User: The target is the DUF6968 domain-containing protein from Sorangium cellulosum.

Target sequence: MHLPIAERELTLKRPDGTEQAIRVLLWKPEFRHERGWEVDFEIRGPGGEVTRSHGSGLDAFQALYGALHMIPILMDGLSALGQVSAHEDDWHWFPAIPQLTKPTPGKPHSE

Starting nanobody, numbered sequentially: EVQLQASGGGFVQPGGSLRLSCAASGAISDDYVGGWFRQAPGKEREFVSAIDSGFNYGHYYADSVKGRFTISRDNSKNTVYLQMNSLRAEDTATYYCAWVDTSTEDPKWKYWGQGTQVTVSS

A model of the two together, with the target as the first chain:
């Protein structure tokens, strides 16, 4: 097992006031036969559970974008209306990665 | 508003297969993630699989189902499918489909189906 290339500690605060730890781990992109590029990640927590998945793509960048895109989405789904925060802030510090679309000539990208 | 109708659950023996469907209706964005979570009694909700509507055709799987489950979509029907093969007793749960609008800065699983029961038992 390779060492993770990145990690983040987060806190889940549920509506009933309880707090639980979440830890996110990310591994380096790897090319896997017949599946393409994958970037493994783990979400440890809440409640001692571990969610393991991966981003995928035609190259390592796409797989990495996929993983970073899904991590905050999955944390939301696992959090049951709780708030996930990093570093005593009030949000998780993962970027939103919007769906990439081919630019329309002459029209600013605003949506 | 988006409404989700989940279907396809049932009772199967270990090693069997089922196909779940999640049909979306209403004001559906082209930018979405559709997915499945499951929950067995007394357990936390667990991620199963998700599919991104347009970002490099992203398909995501929990490790516990990778290689056995396949997520797919039919844009003409606004439907996401979960093909579940090689089912095991530990796959027994209520399966919930859910939908995220990914055009926002902090996307949330705002829309949830009612759930469909999958029971894997001898």
């Amino acid at each position: 097992m390779h060492l993770p290339i990145a990690e983040r500690e987060l806190t889940l605060k549920r509506p009933d006031g309880t707090e639980q730890a979440i830890r996110v781990l990310l591994w380096k992109p790897e090319f896997r036969h017949e599946r393409g590029w994958e970037v493994d990640f783990e979400i440890r927590g809440p409640g001692g559970e571990v969610t393991r998945s991966h981003g995928s793509g035609l190259d390592a960048f796409q797989a990495l974008y996929g993983a970073l895109h899904m991590i905050p989405i999955l944390m939301d789904g696992l959090s049951a209306l709780g708030q996930v925060s990093a570093h005593e802030d009030d949000w998780h510090w993962f970027p939103a990665i919007p769906q990439l679309t081919k630019p329309t000539p002459g029209k600013p990208h605003s949506e | 508003e988006v409404q989700l109708q989940a279907s396809g659950g049932g009772f199967v023996q270990p090693g069997g297969s089922l196909r779940l469907s999640c049909a979306a209706s209403g004001a559906i964005s082209d930018d979405y993630v559709g997915g499945w979570f499951r929950q067995a009694p007394g357990k936390e909700r667990e991620f199963v699989s998700a599919i991104d509507s347009g970002f490099n055709y992203g398909h995501y799987y929990a490790d516990s189902v990778k290689g056995r489950f396949t997520i797919s979509r039919d844009n003409s029907k606004n439907t996401v499918y979960l093909q579940m093969n090689s089912l095991r007793a530990e796959d027994t749960a209520t399966y919930y489909c859910a939908w995220v609008d990914t055009s926002t800065e902090d996307p949330k699983w705002k829309y949830w189906g009612q759930g469909t029961q999958v029971t894997v038992s001898s």

Every structure and binding effect here is computed; none is measured.

The first candidate is Asn56→Gly/Glu105→Asp/Asp106→Thr/Lys108→Arg. In CDR3, Lys108 forms a salt bridge with target Asp76, while the other three only graze the target. How does it fare?

Expert: It ranks worse than the start, which remains the running best. Arg108 keeps the salt bridge, Gly56 hydrogen-bonds through its backbone to target Ser56, and Thr106 loses a faint contact with target His92. These contacts don't explain the decline.

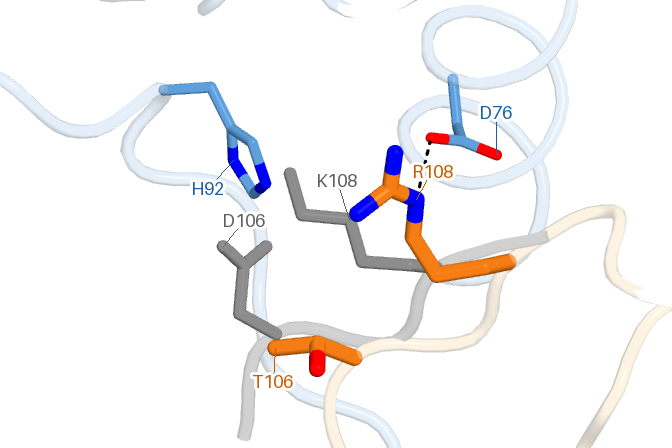
Lys108→Arg and Asp106→Thr near target Asp76 and His92, with old side chains gray, new ones orange and target residues blue. Here and below, any dashes link polar atoms that lie close in one sampled model; the description keeps to bonds found in a majority of the models.

User: Next is Ala50→Ile/Gly54→Glu/Asp106→Asn/Lys108→Gly. Besides the salt-bridging lysine, these lightly touch target Met70, Gln99 and His92, respectively.

Expert: This is predicted to be strongly deleterious. No reliable binding arrangement emerges, so there are no contacts to read. Isoleucine might crowd the target helix, and glycine cannot form the salt bridge, but neither effect is isolated.

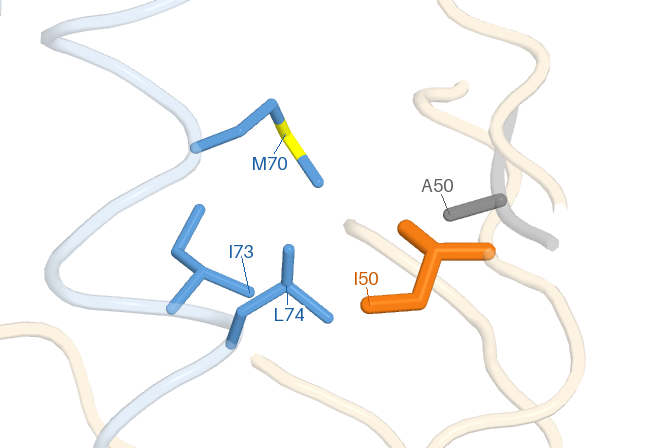
Ala50→Ile beside target Met70, Ile73 and Leu74.

User: What about Ser53→Asn/Lys108→Gly? Ser53, in CDR2, brushes target Gln99, and Lys108 pairs with target Asp76.

Expert: The pair is predicted to destabilize the complex. Asn53 makes no lasting contact, and Gly108 scarcely reaches Asp76. Binder Asp52 also loses its hydrogen bond to target His69, and binder Pro107 leaves target Ile73. Losing the lysine's charge and reach is a plausible cause, though Asn53 may contribute.

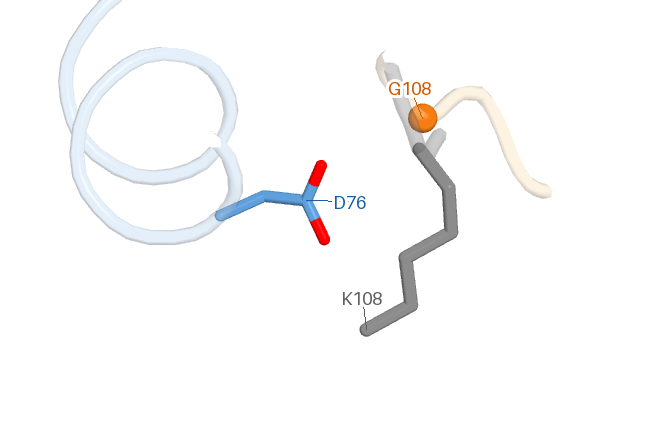
Lys108→Gly opposite target Asp76.

User: And Asp31→Ser/Tyr57→Asp? Asp31 in CDR1 hydrogen-bonds to target Gln99, while Tyr57 in CDR2 has no persistent partner.

Expert: The prediction is neutral, so the start stays. Ser31 gives up the bond, and Asp57 just reaches target Lys102. Binder Asp63 trades its backbone bond with target Arg52 for a salt bridge. The Gln99 bond seems dispensable, unless these gains offset it.

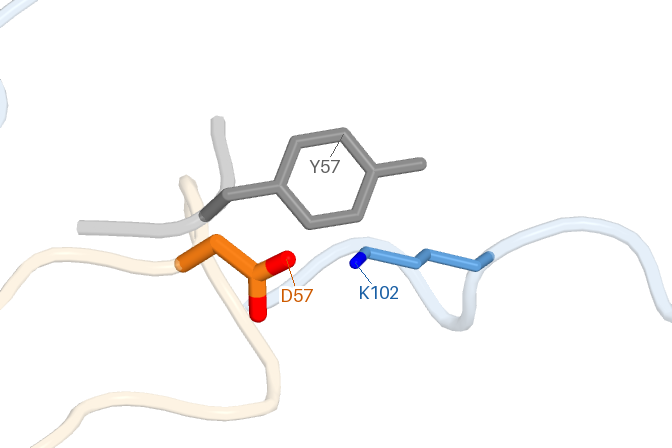
Tyr57→Asp near target Lys102.

User: Does Tyr32→Asn/Asn56→Gly matter? Tyr32 in CDR1 holds nothing consistently, and Asn56 in CDR2 skims target Ser56 and Gln62.

Expert: It ranks level with the start. Neither new residue engages the target, suggesting that these side chains contribute little here.

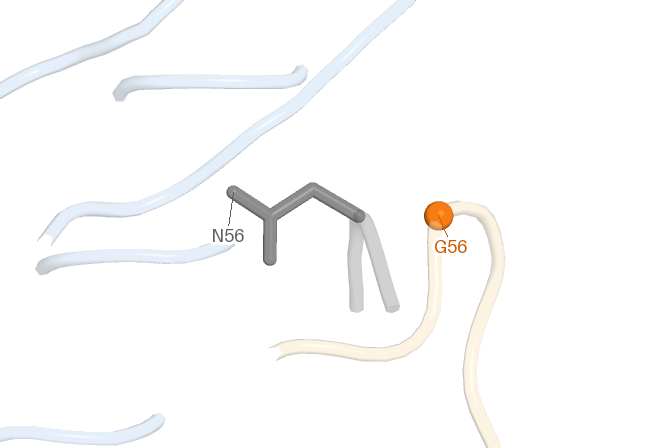
Asn56→Gly, with the old binder overlaid on the new pose and no target residue near enough to draw.

User: Now consider Gly54→Leu/Glu105→Asp/Asp106→Asn/Trp109→Phe. Trp109 in CDR3 lies against Ile73, Asp76 and Gly77 of the target helix, hydrogen-bonding to Ile73's backbone and, through its own backbone, to Asp76. The others have only marginal contacts.

Expert: This is expected to enhance affinity, and all four mutations enter the new running best. Phe109 keeps the Ile73 packing and the Asp76 bond but loses the bond to Ile73. Leu54 and Asp105 remain peripheral, and Asn106 has no regular partner. The smaller ring may sit more comfortably on the helix, or leucine may restrain CDR2; the contacts don't settle it.

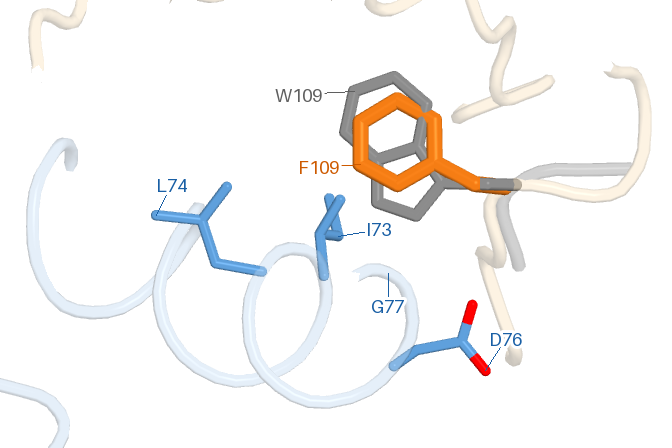
Trp109→Phe against target Ile73, Leu74, Asp76 and Gly77.

User: On that background, what does Asp31→Leu/Leu54→Tyr do? Both old residues now just brush target Gln99.

Expert: No real change is predicted, and the running best stands. Leu31 finds no partner, while Tyr54 meets target Ile97 and binder Tyr32 reaches target Ile73 and Ile97. Binder Tyr57, however, leaves target Ser56, Gly57 and Leu58, which it covers in the running best. Gains and losses may cancel.

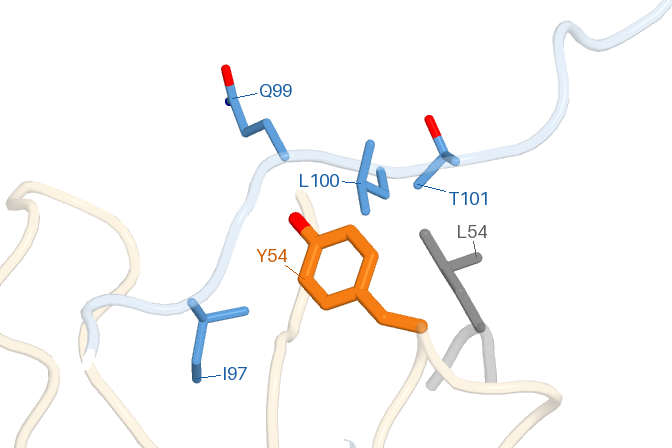
Leu54→Tyr near target Ile97, Gln99, Leu100 and Thr101.

User: How about Pro107→Gly/Phe109→Val? Both CDR3 residues rest on target Ile73, and Phe109's backbone bonds to target Asp76.

Expert: It ranks about the same. Both positions lose their close fit to Ile73, but the backbone bond survives, and binder Val33 and Val100 now contact Ile73. Other nonpolar side chains can apparently cover that hydrophobic spot.

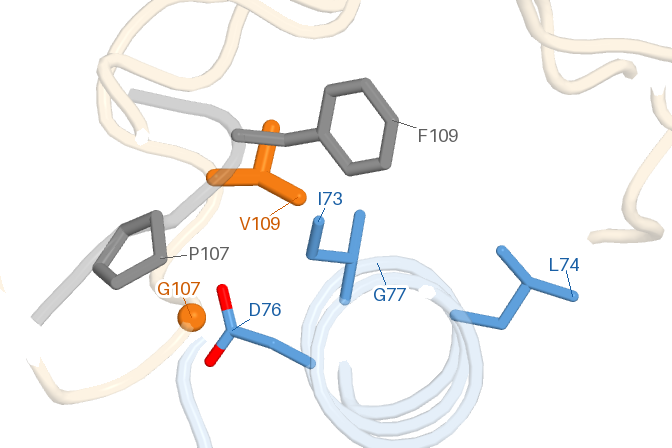
Phe109→Val and Pro107→Gly beside target Ile73, Leu74, Asp76 and Gly77.

User: Leu54→Gly/Phe109→Trp restores two starting residues. Leu54 grazes target Gln99, and Phe109 contacts target Ile73 and Asp76. What happens?

Expert: Affinity is expected to fall, so Leu54 and Phe109 stay. Trp109 regains its original contacts, but binder Phe37 loses target Leu78, and binder Tyr57 loses target Ser56 and Gly57. The earlier gain thus seems to depend on position 54, 109 or both. A richer set of contacts at one residue need not improve the whole interface.

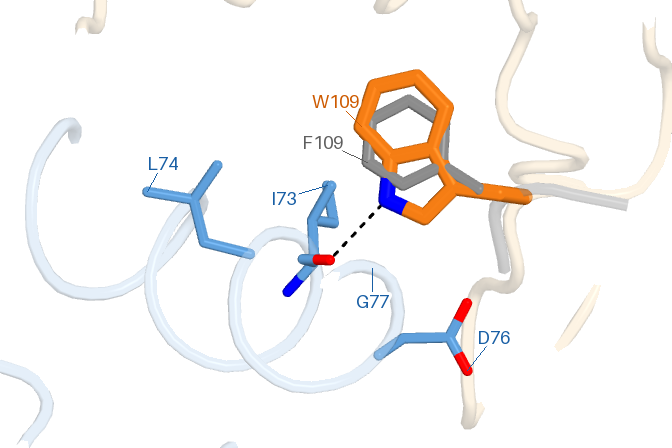
Phe109→Trp against target Ile73, Leu74, Asp76 and Gly77.

User: Take Val33→Ile/Phe55→Leu. Val33 in CDR1 sits against target Met70, and Phe55 in CDR2 against target Gln62 and Leu100.

Expert: The effect is predicted to be neutral. Ile33 keeps the nonpolar contact with Met70, Leu55 disengages, and binder Tyr60 picks up target His54. The ring at 55 appears replaceable.

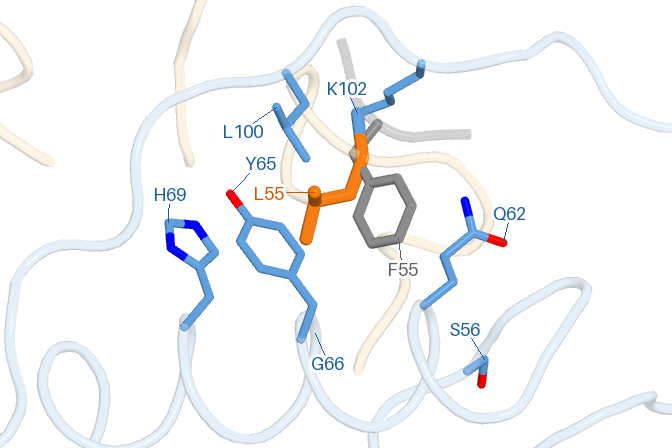
Phe55→Leu amid target Gln62, Tyr65, His69 and Leu100.

User: What of Asp31→His/Pro107→Leu? Asp31 skims target Gln99, while Pro107 leans on target Ile73.

Expert: The ranking hardly moves, and neither mutation is kept. His31 stays marginal, while Leu107 holds Ile73 and extends to target Ala96. Leucine suits these nonpolar neighbors, but the extra reach brings no evident benefit.

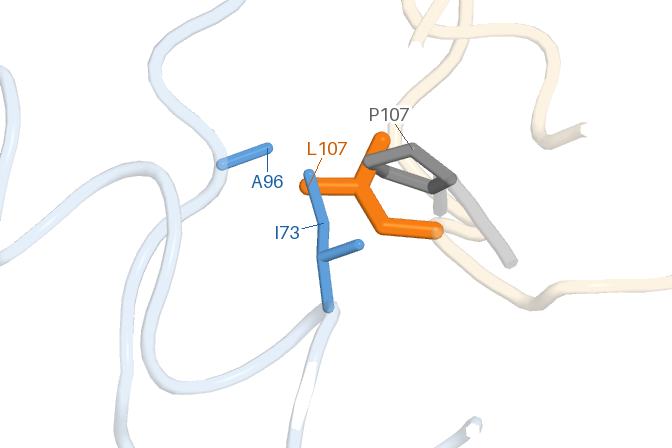
Pro107→Leu beside target Ile73 and Ala96.

User: Another candidate is Asn56→Trp/His59→Thr/Lys108→Ser/Phe109→Arg. In CDR2, Asn56 is unengaged and His59 brushes target Ser56. Lys108 and Phe109 hold target Asp76 and Ile73.

Expert: It ranks far worse. Trp56 reaches target Gln62 and Thr59 grazes target His54, but Ser108 and Arg109 both lose hold of the helix. Framework contacts with target Glu49, Gly77 and Leu78 also disappear. Removing the salt bridge while putting a charge beside a hydrophobic patch probably hurts, though the CDR2 mutations cannot be excluded.

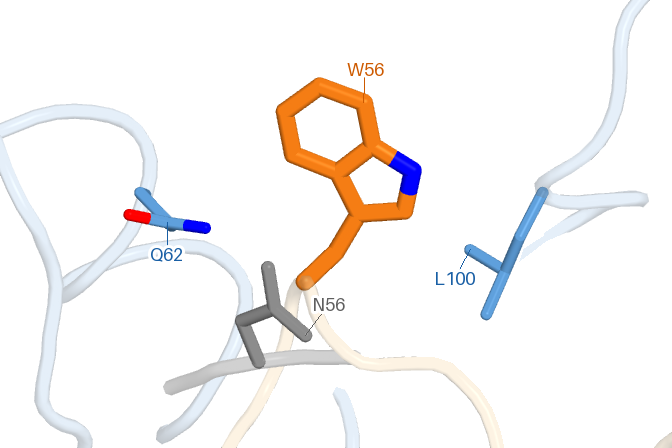
Asn56→Trp near target Gln62 and Leu100, with the old binder overlaid on the new pose.

User: And Asn56→Glu/Val100→Ala? Asn56 has no stable partner, and Val100 in CDR3 lies just within reach of target Ile73.

Expert: These are predicted to stabilize the complex, and both join the running best. Glu56 stays unengaged, and Ala100 only grazes Ile73. The gains lie elsewhere: binder Ala50 meets target Met70, Tyr60 meets target Gly55, and Thr102 meets target His69. A smaller residue at 100 may let the binder settle closer, but its effect is not separated from that of Glu56.

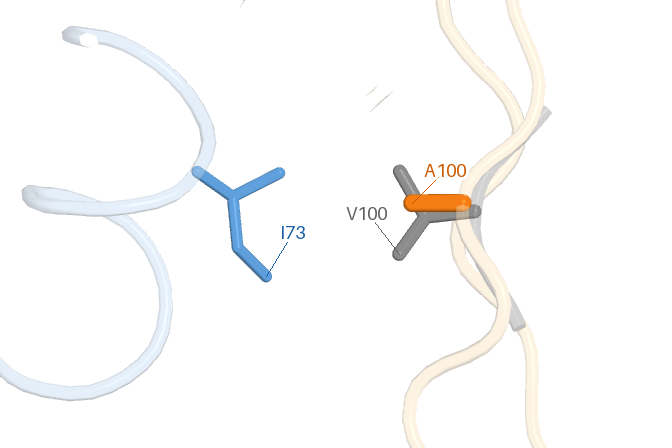
Val100→Ala near target Ile73.

User: Next comes Phe55→Gln/Tyr57→Phe. Phe55 contacts target Gln62 and Leu100, and Tyr57 lies across target Ser56, Gly57 and Leu58.

Expert: It ranks on a par with the running best, which is retained. Phe57 covers the same stretch, suggesting the hydroxyl is unnecessary. Gln55 switches to target Gln99, with a backbone hydrogen bond, while binder Thr102 loses target His69 and binder Asn106 loses target Trp91. The exchange seems even.

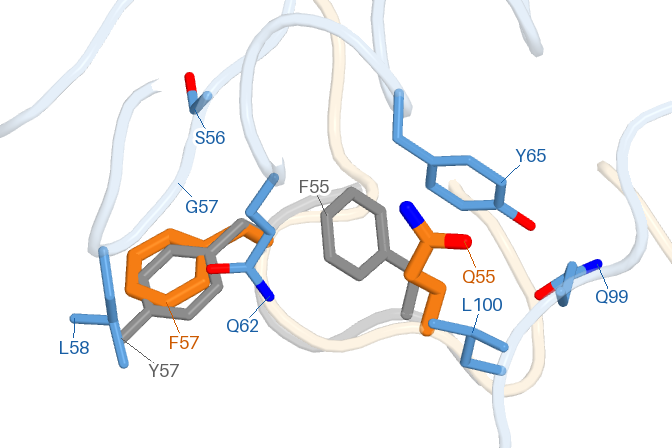
Phe55→Gln and Tyr57→Phe near target Ser56, Gly57, Leu58, Gln62, Gln99 and Leu100.

User: What follows from Asp52→Glu/Phe109→Thr? Asp52 in CDR2 hydrogen-bonds to target His69. Phe109 rests on target Ile73 and Gly77, with its backbone bonded to Asp76.

Expert: A large loss of affinity is expected. Glu52 keeps the His69 bond and reaches target Gln99, but Thr109 detaches, and binder Phe37 loses target Gly77 and Leu78. Similarly sized valine was tolerated at 109 in another background, so threonine's polarity may be the problem. The longer Glu52 could also shift the binder.

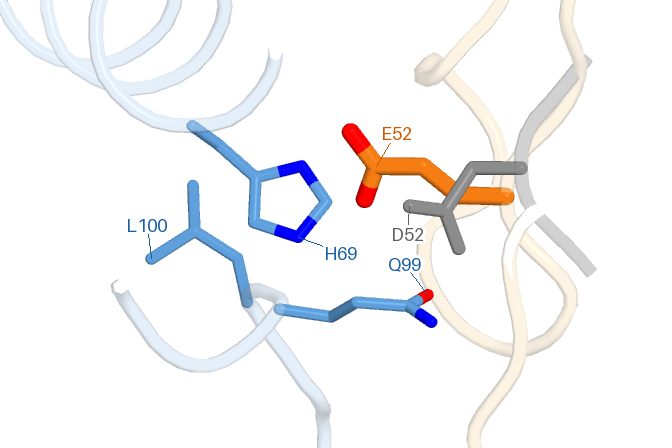
Asp52→Glu beside target His69, Gln99 and Leu100.

User: Consider Asn106→Gly/Phe109→Tyr. Asn106 now touches target Trp91 and hydrogen-bonds to target His92, while Phe109 covers target Ile73 and Gly77.

Expert: The prediction is deleterious. Gly106 loses both partners. Tyr109 keeps Ile73 and the Asp76 backbone bond but exchanges Gly77 for target Met70. Either the lost loop contacts or a hydroxyl in nonpolar surroundings could be responsible.

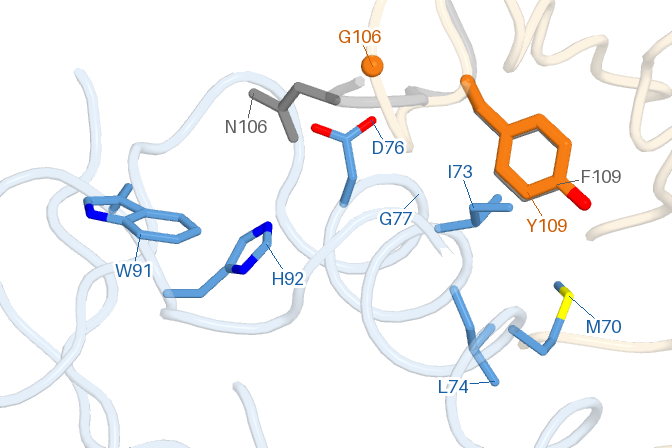
Phe109→Tyr and Asn106→Gly with target Met70, Ile73, Asp76, Gly77, Trp91 and His92.

User: How does Tyr57→His/Thr104→Asp compare? Tyr57 spans target Ser56 through Leu58, and Thr104 in CDR3 brushes target Ala96.

Expert: It ranks essentially the same and is not carried forward. His57 retains Gly57 and Leu58, Asp104 stays peripheral, and binder Asn106 slips off target Trp91. A smaller ring seems adequate at 57.

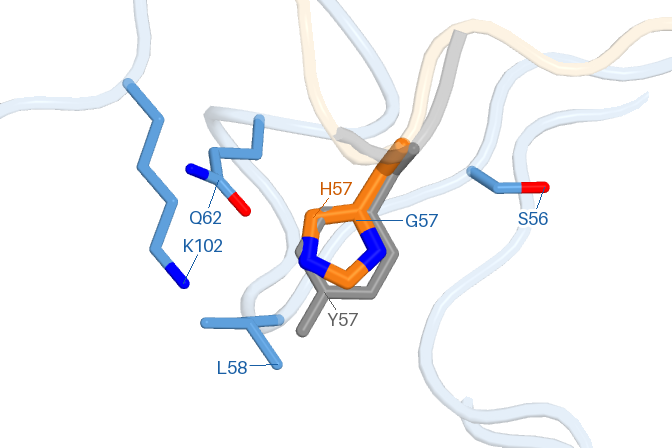
Tyr57→His near target Ser56, Gly57, Leu58, Gln62 and Lys102.

User: What about Leu54→Gln/Asn106→Leu? Leu54 skims target Thr101, and Asn106 engages Trp91 and His92 in a target loop.

Expert: This is predicted to be beneficial and becomes the running best. Gln54 still only grazes Thr101. Leu106 gives up the His92 hydrogen bond but stays against Trp91, and binder Pro107 gains target Ala96. Leucine plausibly suits the tryptophan ring better, while glutamine may suit a largely exposed position; their contributions are not separated.

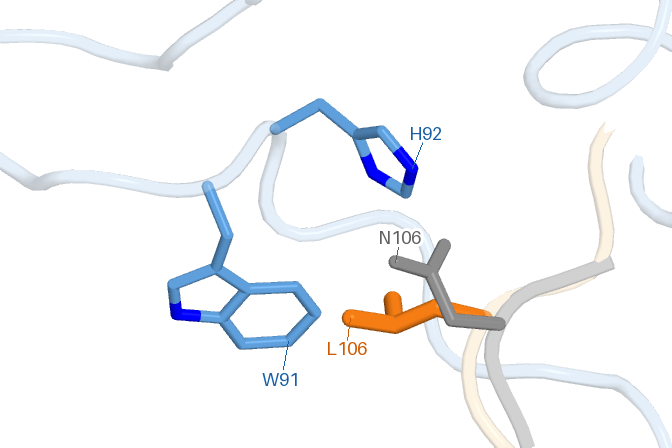
Asn106→Leu beside target Trp91 and His92.

User: Which design is best overall, and what does this target want?

Expert: That last candidate, which ranks far better than the start and has a confidently predicted interface. It carries Gly54→Gln/Asn56→Glu/Val100→Ala/Glu105→Asp/Asp106→Leu/Trp109→Phe.

Final sequence: EVQLQASGGGFVQPGGSLRLSCAASGAISDDYVGGWFRQAPGKEREFVSAIDSQFEYGHYYADSVKGRFTISRDNSKNTVYLQMNSLRAEDTATYYCAWADTSTDLPKFKYWGQGTQVTVSS

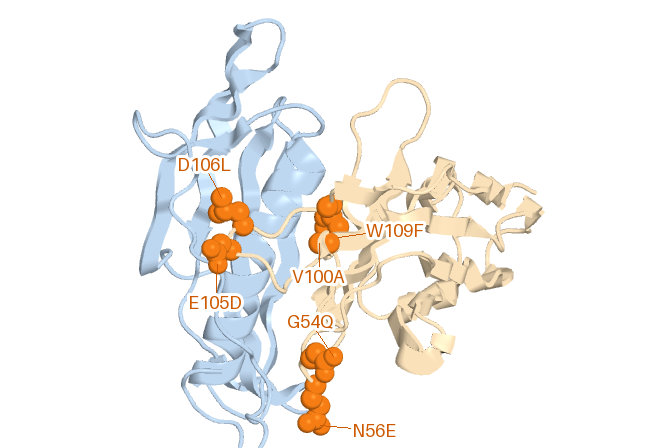
The whole final complex, with the target pale blue, the binder pale orange and side chains that differ from the start as orange spheres.

The predictions favor nonpolar cover for the target helix: binder Val33 and Ala50 on Met70, Pro107 and Phe109 on Ile73, and Phe37 on Leu74, Gly77 and Leu78. Polar support comes from binder Asp52 bonding to target His69, and from Lys108 beside target Asp76, although the final model shows packing there without the salt bridge.

The framework contributes too, though it was never varied. Binder Phe47 contacts target Thr51 and Leu74, Tyr60 contacts target Gly55, Gly66 and Met70, and the backbones of Tyr61 and Asp63 bond to a target strand.

At the edges, the favored design has leucine at 106 against target Trp91, a small residue at 100 and polar residues at 54 and 56, while binder positions 31, 55 and 57 appear tolerant. The predictions argue against replacing Lys108, against arginine, threonine or tyrosine at 109, and against restoring Gly54 and Trp109 together. Because the mutations came in groups, these preferences remain inferences.